# Fitting a minibinder to TilS

A site made largely of loops, with charged side chains beside hydrophobic ones and exposed backbone, poses a chemical problem: a binder must cover the greasy parts without stranding polar groups away from water. Here the site belongs to tRNA lysidine(34) synthetase TilS from a Nitrospinota bacterium.

Target sequence, possibly a single domain: MKEPASGESAELNVPGCTEIASVALRFNARLMPKKDEEFRSAPASQAFLDFDKTGGGIVVRFARPGDRFVPLGMSGTKKLKSFFIDEKVPREERRSIPILTTREDDIIWVYGKRISQSYRVTPDTKNVLLIEGEPGERLEATRR

Starting 63-residue minibinder: QNFYYIDKIDEESAKEYIAFLIENGLEEEAKKFEEAFNEGASEQFLYLLLDKAKAELERREEQ

Predicted complex (target, then binder):
């Protein structure tokens, strides 16, 4: 079974691209002024975040025991394990879902699932951080 | 007066938001929210619309 290295983490290039080869993803991060219509149709692979609230540094890691966050739309914290159960994420997949955090280890985005409430774009947001996950480099596929 | 959010925006909760906005005199905001929801807009955008509506309601209550 392939899985990320224990304790794997990497700081994203902001702006720029960052490869996370262990899960074959590439994160593209862009900074922009707030333009509400930009994320009207955003897919689950995109997060629009209040950049100023992040403190400027974004780390990609994987789930740890005891992780908690406040999912978009909620007022209280939720255990990440409970969030995965509620989203019907199979246990074997949970360790491969990137968790994006601030440098202070506050979760801002559970990749492909949900951003954290406190980092959402609001009317007061001035600078938007767009992070998009894309298929990235992986070991060369053998011909099938 | 107490603007609160429901965890997920589905057909039922969207109707509750729309009714709340209309009841509070925010008919333009309700129309924008309804149109966005029916068009399949992202939850990130839908919550932004609700945040805008909350700000407008708070502005009116401070007059």
């Amino acid at each position: 079974m392939k899985e990320p290295a224990s304790g794997e983490s990497a700081e994203l290039n902001v702006p720029g691209c960052t490869e996370i080869a262990s899960v074959a993803l590439r994160f593209n991060a862009r900074l922009m002024p707030k333009k509400d219509e930009e994320f009207r149709s955003a897919p689950a692979s995109q997060a629009f975040l209040d950049f100023d609230k992040t403190g400027g540094g974004i780390v990609v890691r994987f789930a740890r025991p005891g992780d908690r966050f406040v999912p978009l739309g909620m007022s209280g914290t939720k255990k990440l394990k409970s969030f995965f159960i509620d989203e019907k994420v199979p246990r074997e997949e949970r360790r491969s879902i990137p968790i994006l955090t601030t440098r202070e280890d506050d979760i801002i985005w559970v990749y492909g699932k949900r951003i954290s409430q406190s980092y959402r774009v609001t009317p007061d947001t001035k600078n938007v951080l767009l992070i998009e996950g894309e298929p990235g480099e992986r070991l060369e596929a053998t011909r099938r | 007066q107490n603007f609160y959010y429901i965890d997920k925006i589905d057909e039922e909760s969207a109707k509750e938001y729309i009714a709340f906005l209309i009841e509070n005199g925010l008919e333009e905001e309700a129309k924008k929210f309804e149109e966005a929801f029916n068009e399949g807009a992202s939850e990130q955008f839908l919550y932004l619309l609700l945040d805008k509506a909350k700000a407008e309601l708070e502005r009116r209550e401070e007059q």

All structures and binding effects below are computed, and only experiments could confirm them. Each variant is built on and compared with the working design, the best so far. Target residues are always labelled as such; all others are the binder's.

## Asparagine in place of Phe45

This variant ranks far worse than the start. Phe45, on helix 3, lies against target Asp36, Phe39 and Arg40. Asparagine no longer reaches the aspartate, and its small polar amide is probably a poor substitute for a broad nonpolar ring.

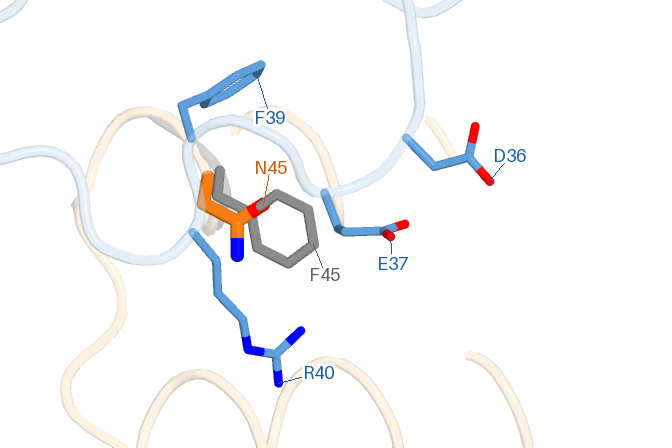
Asparagine (orange) in place of Phe45 (gray), with target Asp36, Glu37, Phe39 and Arg40 (blue). These views use one predicted model apiece and draw its polar contacts as dashes; the description keeps to bonds found in a majority of the models.

## Leucine in place of Phe45

Leucine comes out behind in the prediction. Like asparagine, it keeps target Phe39 and Arg40 but loses target Asp36. The milder penalty suggests that hydrophobicity helps here, while the ring's size or flatness adds something more.

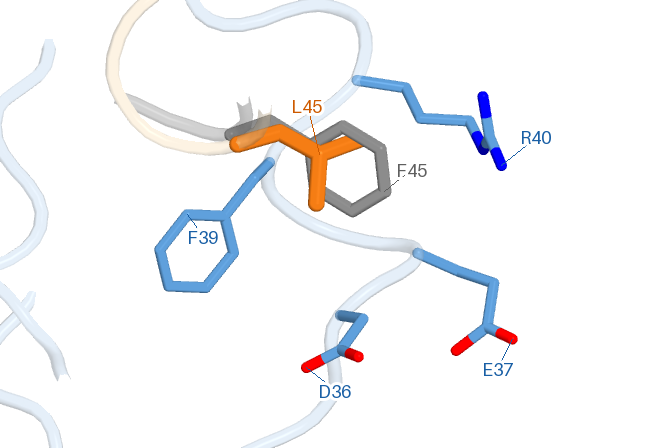
Leucine in place of Phe45, with target Asp36, Phe39 and Arg40.

## Aspartate in place of Glu39, glycine in place of Gln44, valine in place of Leu48

The result is a much poorer predicted binder that cannot be placed reliably. Glu39 on helix 2 normally pairs with target Arg40. On helix 3, Gln44 hydrogen-bonds to the backbone of target Gln46 and Phe48, and Leu48 covers target Phe39 and Pro123. Shortening all three plausibly removes too much, and glycine may also loosen the helix.

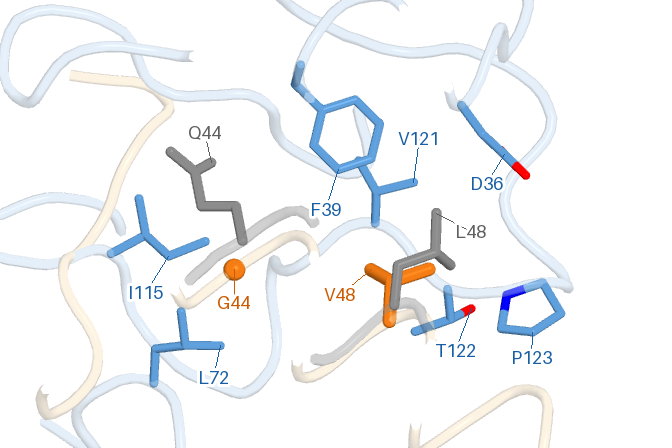
Glycine and valine in place of Gln44 and Leu48, overlaid on the earlier pose, with target Phe39, Ile115 and Pro123.

## Valine in place of Leu48

Alone, this mutation ranks worse. Valine keeps target Phe39 and finds target Val121, but gives up target Asp36, Thr122 and Pro123. It seems too short to span the patch.

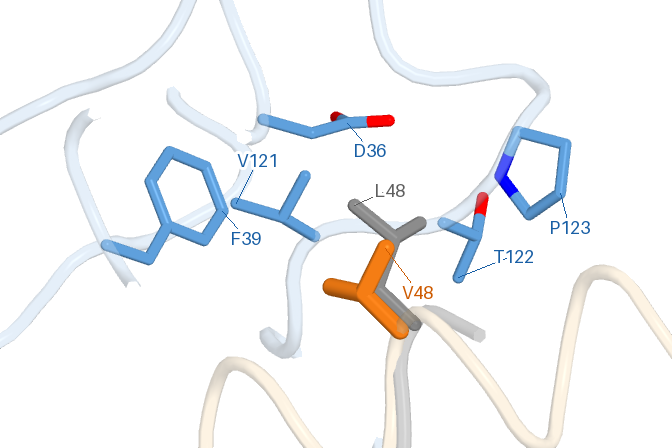
Valine in place of Leu48, with target Asp36, Phe39 and Val121 to Pro123.

## Histidine in place of Tyr5, leucine in place of Glu39, threonine in place of Ser42

The combination is computed to be strongly unfavorable. In the N-terminal loop, histidine leaves target Gly73, while leucine cannot keep the salt bridge to target Arg40. Thr42, just before helix 3, preserves serine's hydrogen bonds, but Gln44 loses its bond to target Gln46. New contacts at Ile6 apparently fail to compensate.

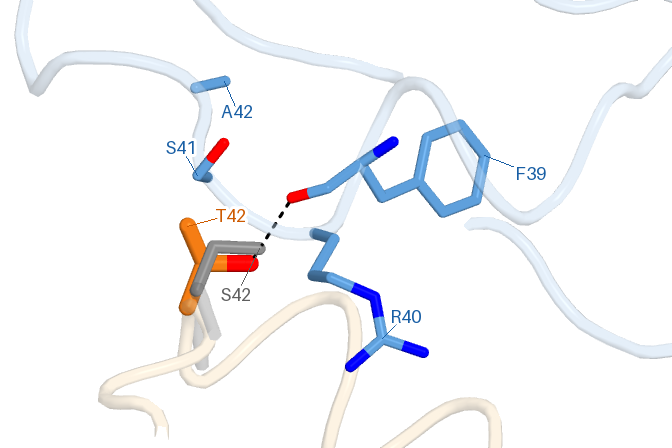
Threonine in place of Ser42, with target Phe39 to Ala42.

## Glycine in place of Tyr5, glutamate in place of Lys8, leucine in place of Ala41, valine in place of Glu43

This variant falls far behind in the prediction. The salt bridges from Lys8 to target Glu87 and from Glu43 to target Arg114 disappear, Gly5 finds no lasting partner, and the binder shifts. Leu41 still touches target Arg40. Lost charge pairing and a floppier loop are both plausible causes.

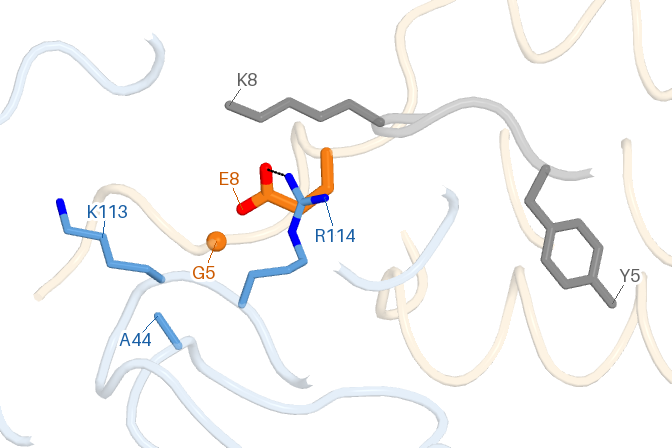
Glycine and glutamate in place of Tyr5 and Lys8, with the old binder overlaid on the new pose, beside target Ala44, Lys113 and Arg114.

## Asparagine in place of Asp7, tyrosine in place of Phe45, glutamate in place of Tyr47, isoleucine in place of Leu48

Together these are predicted to be very harmful. No dependable pose emerges, so the new contacts are unknown. Three mutations alter the binding face of helix 3, and putting a charge where Tyr47 covers target Leu72 and Gly73 is one suspect.

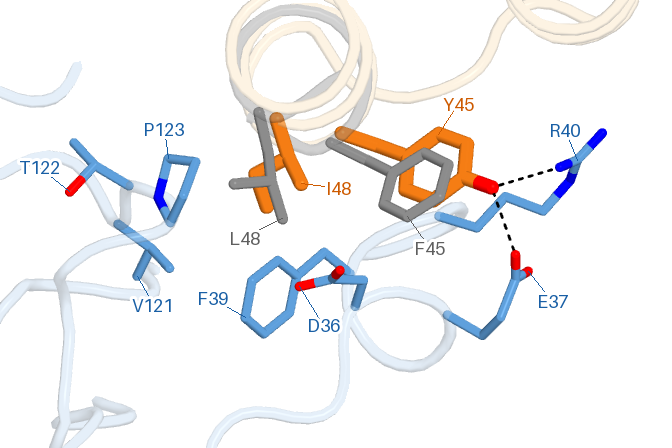
Tyrosine and isoleucine in place of Phe45 and Leu48, with target Asp36, Phe39, Arg40 and Pro123.

## Alanine in place of Phe3, tyrosine in place of Leu48, isoleucine in place of Leu50

This variant comes out ahead in the prediction and becomes the working design. Tyr48 retains leucine's contacts, adds target Val121 and hydrogen-bonds to target Asp36. A ring with a polar tip suits a hydrophobic patch with an acidic rim. Elsewhere, Tyr47 gains a hydrogen bond to target Arg114, and Phe45 leaves target Asp36.

Positions 3 and 50 have no consistent target partner before or after, so Tyr48 is the likeliest contributor, though it is never tested alone.

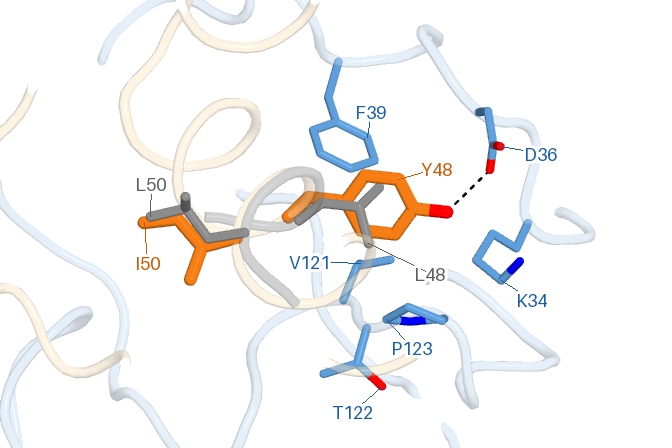
Tyrosine and isoleucine in place of Leu48 and Leu50, with target Asp36, Phe39 and Pro123.

## Arginine in place of Glu43

The charge reversal is predicted to be harmless but no help, and is not kept. The salt bridge to target Arg114 goes, as does Tyr47's bond to it. Arginine instead rests along target Leu72 and Arg114, and that packing may offset the closeness of like charges.

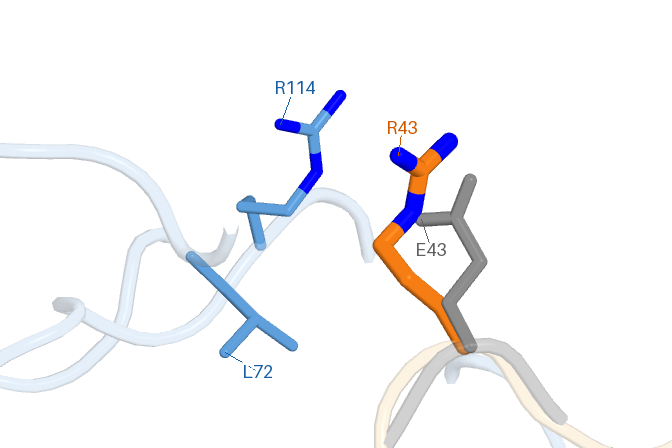
Arginine in place of Glu43, with target Leu72 and Arg114.

## Arginine in place of Tyr5

The variant ranks about level, so Tyr5 stays. Either side chain touches target Ser75, which suggests that this loop contact needs no ring.

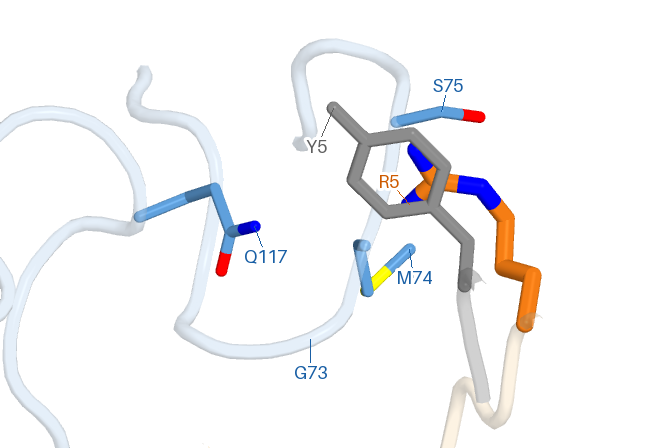
Arginine in place of Tyr5, with target Gly73, Met74 and Ser75.

## Arginine in place of Tyr5, glutamate in place of Asp10, leucine in place of Ile18

The prediction hardly moves, and the working design stands. Arg5 only grazes target Asp86. The other two mutations, in the loop and helix 1, are conservative and make no regular contact with the target.

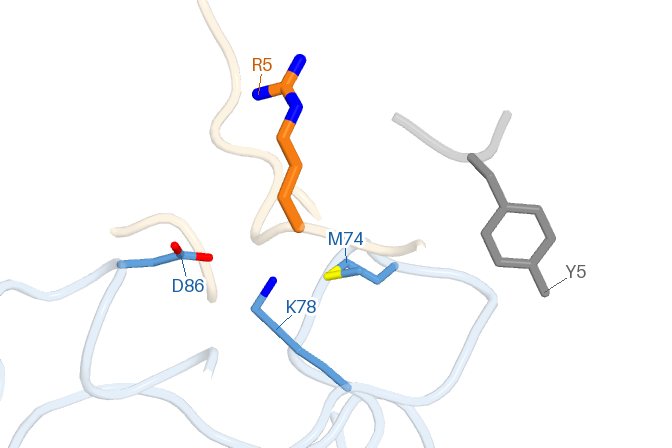
Arginine in place of Tyr5, with the old binder overlaid on the new pose, beside target Met74, Lys78 and Asp86.

## Alanine in place of Tyr17, tryptophan in place of Phe20 and Phe37, arginine in place of Glu43

This is a better predicted binder, and all four mutations carry forward. Only Arg43 consistently meets the target, again at target Leu72 and Arg114. The binder shifts, however, and its N-terminal loop leaves target Met74 and Ser75. Ala3 now pairs backbone to backbone with target Ser45 and touches target Tyr111.

Since Arg43 alone is neutral, the mutations in helices 1 and 2 may act indirectly, by changing how the fold presents that loop. Their shares cannot be separated.

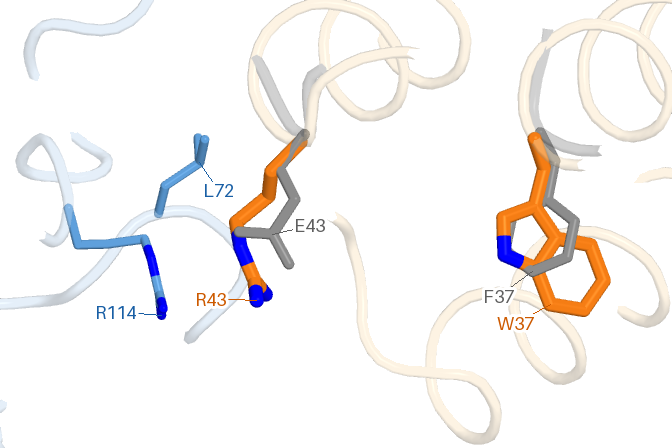
Arginine and tryptophan in place of Glu43 and Phe37, with target Leu72 and Arg114.

## Glutamine in place of Tyr5, leucine in place of Ile6, isoleucine in place of Asp7

These loop mutations are computed to be unfavorable. Position 5 loses its hydrogen bonds to target Ala44 and Gly112, and position 6 leaves target Ser41. Ile7 trades a salt bridge with target Arg114 for nonpolar contact with target Pro43 and Ala44, apparently too little to make up the difference.

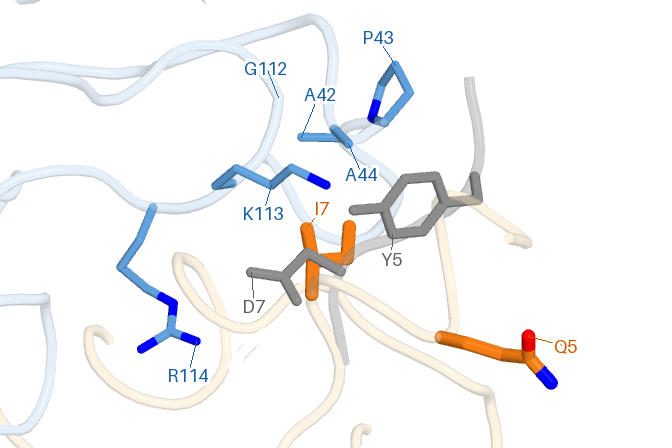
Isoleucine and glutamine in place of Asp7 and Tyr5, with target Pro43, Ala44, Gly112 and Arg114.

## Leucine in place of Ala3, serine in place of Arg43, arginine in place of Phe45

The variant ranks far worse. The binder moves, and Leu3 loses alanine's backbone pairing with target Ala44 and Ser45, perhaps because it is too bulky. Ser43 no longer reaches target Leu72. Arg45 hydrogen-bonds to the backbone of target Phe39, but lacks the ring that the single mutations favor.

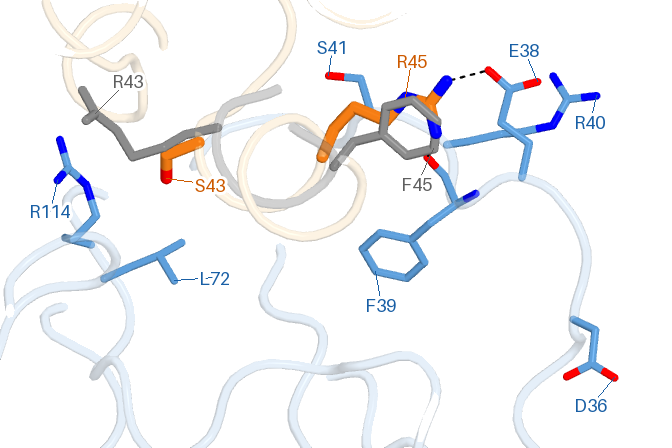
Arginine and serine in place of Phe45 and Arg43, with target Phe39, Arg40, Leu72 and Arg114.

## Tyrosine in place of Ile6, leucine in place of Asp7, methionine in place of Asp51

This set finishes far behind in the prediction, without a trustworthy pose to explain why. In the working design, Asp7 pairs with target Arg114 and Asp51, on helix 3, with target Arg120. Their nonpolar replacements cannot form salt bridges, which may contribute.

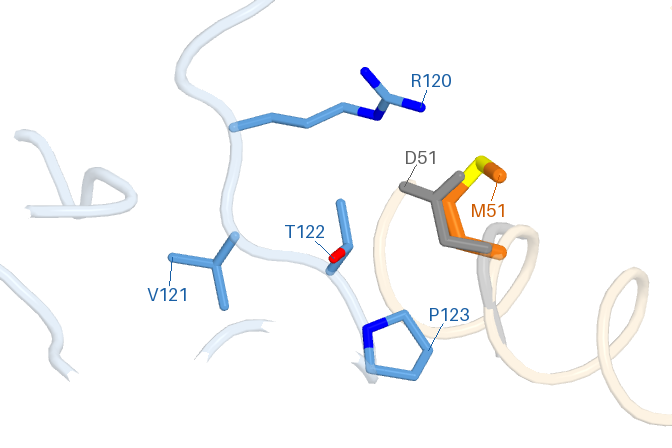
Methionine in place of Asp51, with target Arg120 to Pro123.

## Glutamate in place of Ala36, asparagine in place of Asp51, isoleucine in place of Lys52

These mutations make a much poorer predicted binder. Glu36 on helix 2 gains a salt bridge to target Arg40. However, Asn51 reduces the ion pair with target Arg120 to a hydrogen bond, and Ile52 loses lysine's pairing with target Asp36. The helix 3 charges seem to outweigh the new one.

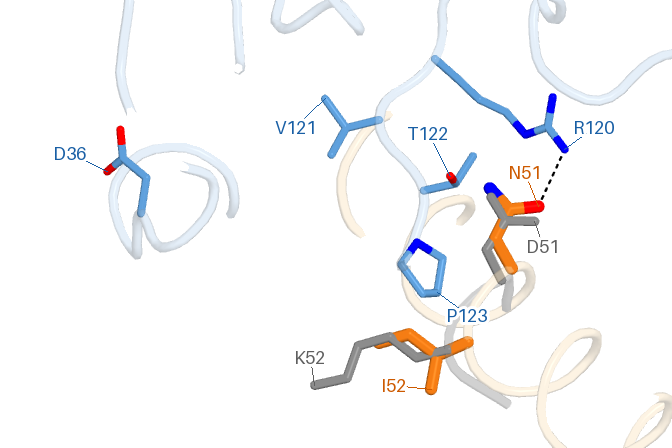
Asparagine and isoleucine in place of Asp51 and Lys52, with target Asp36, Arg120 and Pro123.

## Arginine in place of Tyr5, in the repositioned loop

Here the mutation is predicted to be helpful and joins the working design. Arg5 gives up tyrosine's hydrogen bonds and merely brushes target Pro43 and Ala44, so its own contacts do not explain the gain. Meanwhile, Asp7 exchanges its salt bridge for a backbone hydrogen bond with target Ala42, and Phe45 reaches target Glu37.

The loop may simply settle better. The same mutation is neutral in the earlier background, so its value depends on context.

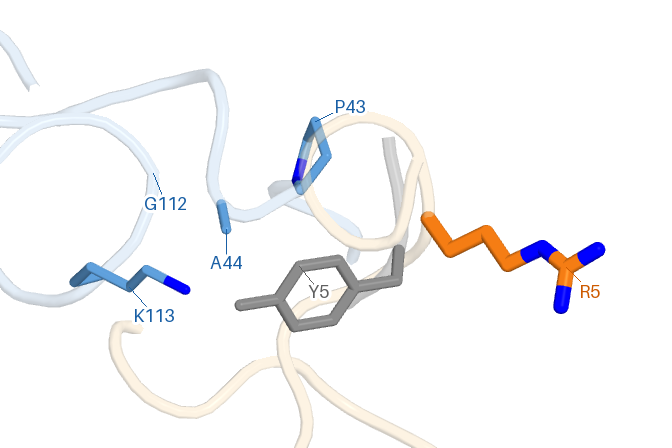
Arginine in place of Tyr5, with target Pro43, Ala44, Gly112 and Lys113.

## Valine in place of Ile6, glutamate in place of Arg43, tryptophan in place of Tyr47

The combination ranks far worse. Glu43 restores the salt bridge to target Arg114, and Trp47 keeps target Leu72 and Gly73. Yet the binder shifts, Val6 leaves target Ser41, and Ala3 loses its backbone hydrogen bonds. An attractive ion pair apparently cannot make up for a displaced loop.

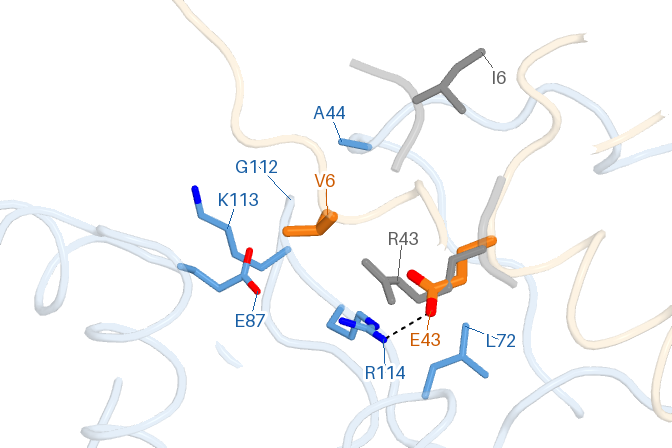
Valine and glutamate in place of Ile6 and Arg43, with the old binder overlaid on the new pose, beside target Ala44, Leu72 and Arg114.

## The resulting design

The best design overall is the variant that adds Arg5 to the repositioned loop: QNAYRIDKIDEESAKEAIAWLIENGLEEEAKKFEEAWNEGASRQFLYYLIDKAKAELERREEQ

It also carries Ala3, Ala17, Trp20, Trp37, Arg43, Tyr48 and Ile50. It ranks far better than the start, and its interface is predicted with confidence.

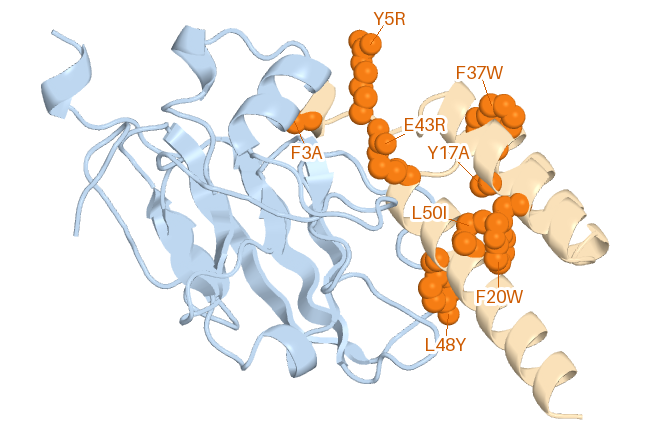
The final complex, with the target pale blue, the binder pale orange and side chains that differ from the start as orange spheres.

## What this target wants

The predictions favor an aromatic face on helix 3: phenylalanine at 45 against target Phe39 and Arg40, tyrosine at 48 spanning target Asp36 and Pro123, and probably Tyr47 over target Leu72. Around it, the favored designs keep Ser42 and Gln44 for hydrogen bonds to the target backbone, and Glu39, Asp51 and Lys52 opposite target Arg40, Arg120 and Asp36. Support for these polar positions comes only from combined mutations.

The predictions also favor an N-terminal loop lying along target Ser41 to Ser45, with a small residue at 3, Ile6 and Asp7, while the choices at 5 and 43 depend on context. They argue against shrinking 45 or 48, neutralizing 51 and 52, or dislodging the loop's backbone pairing.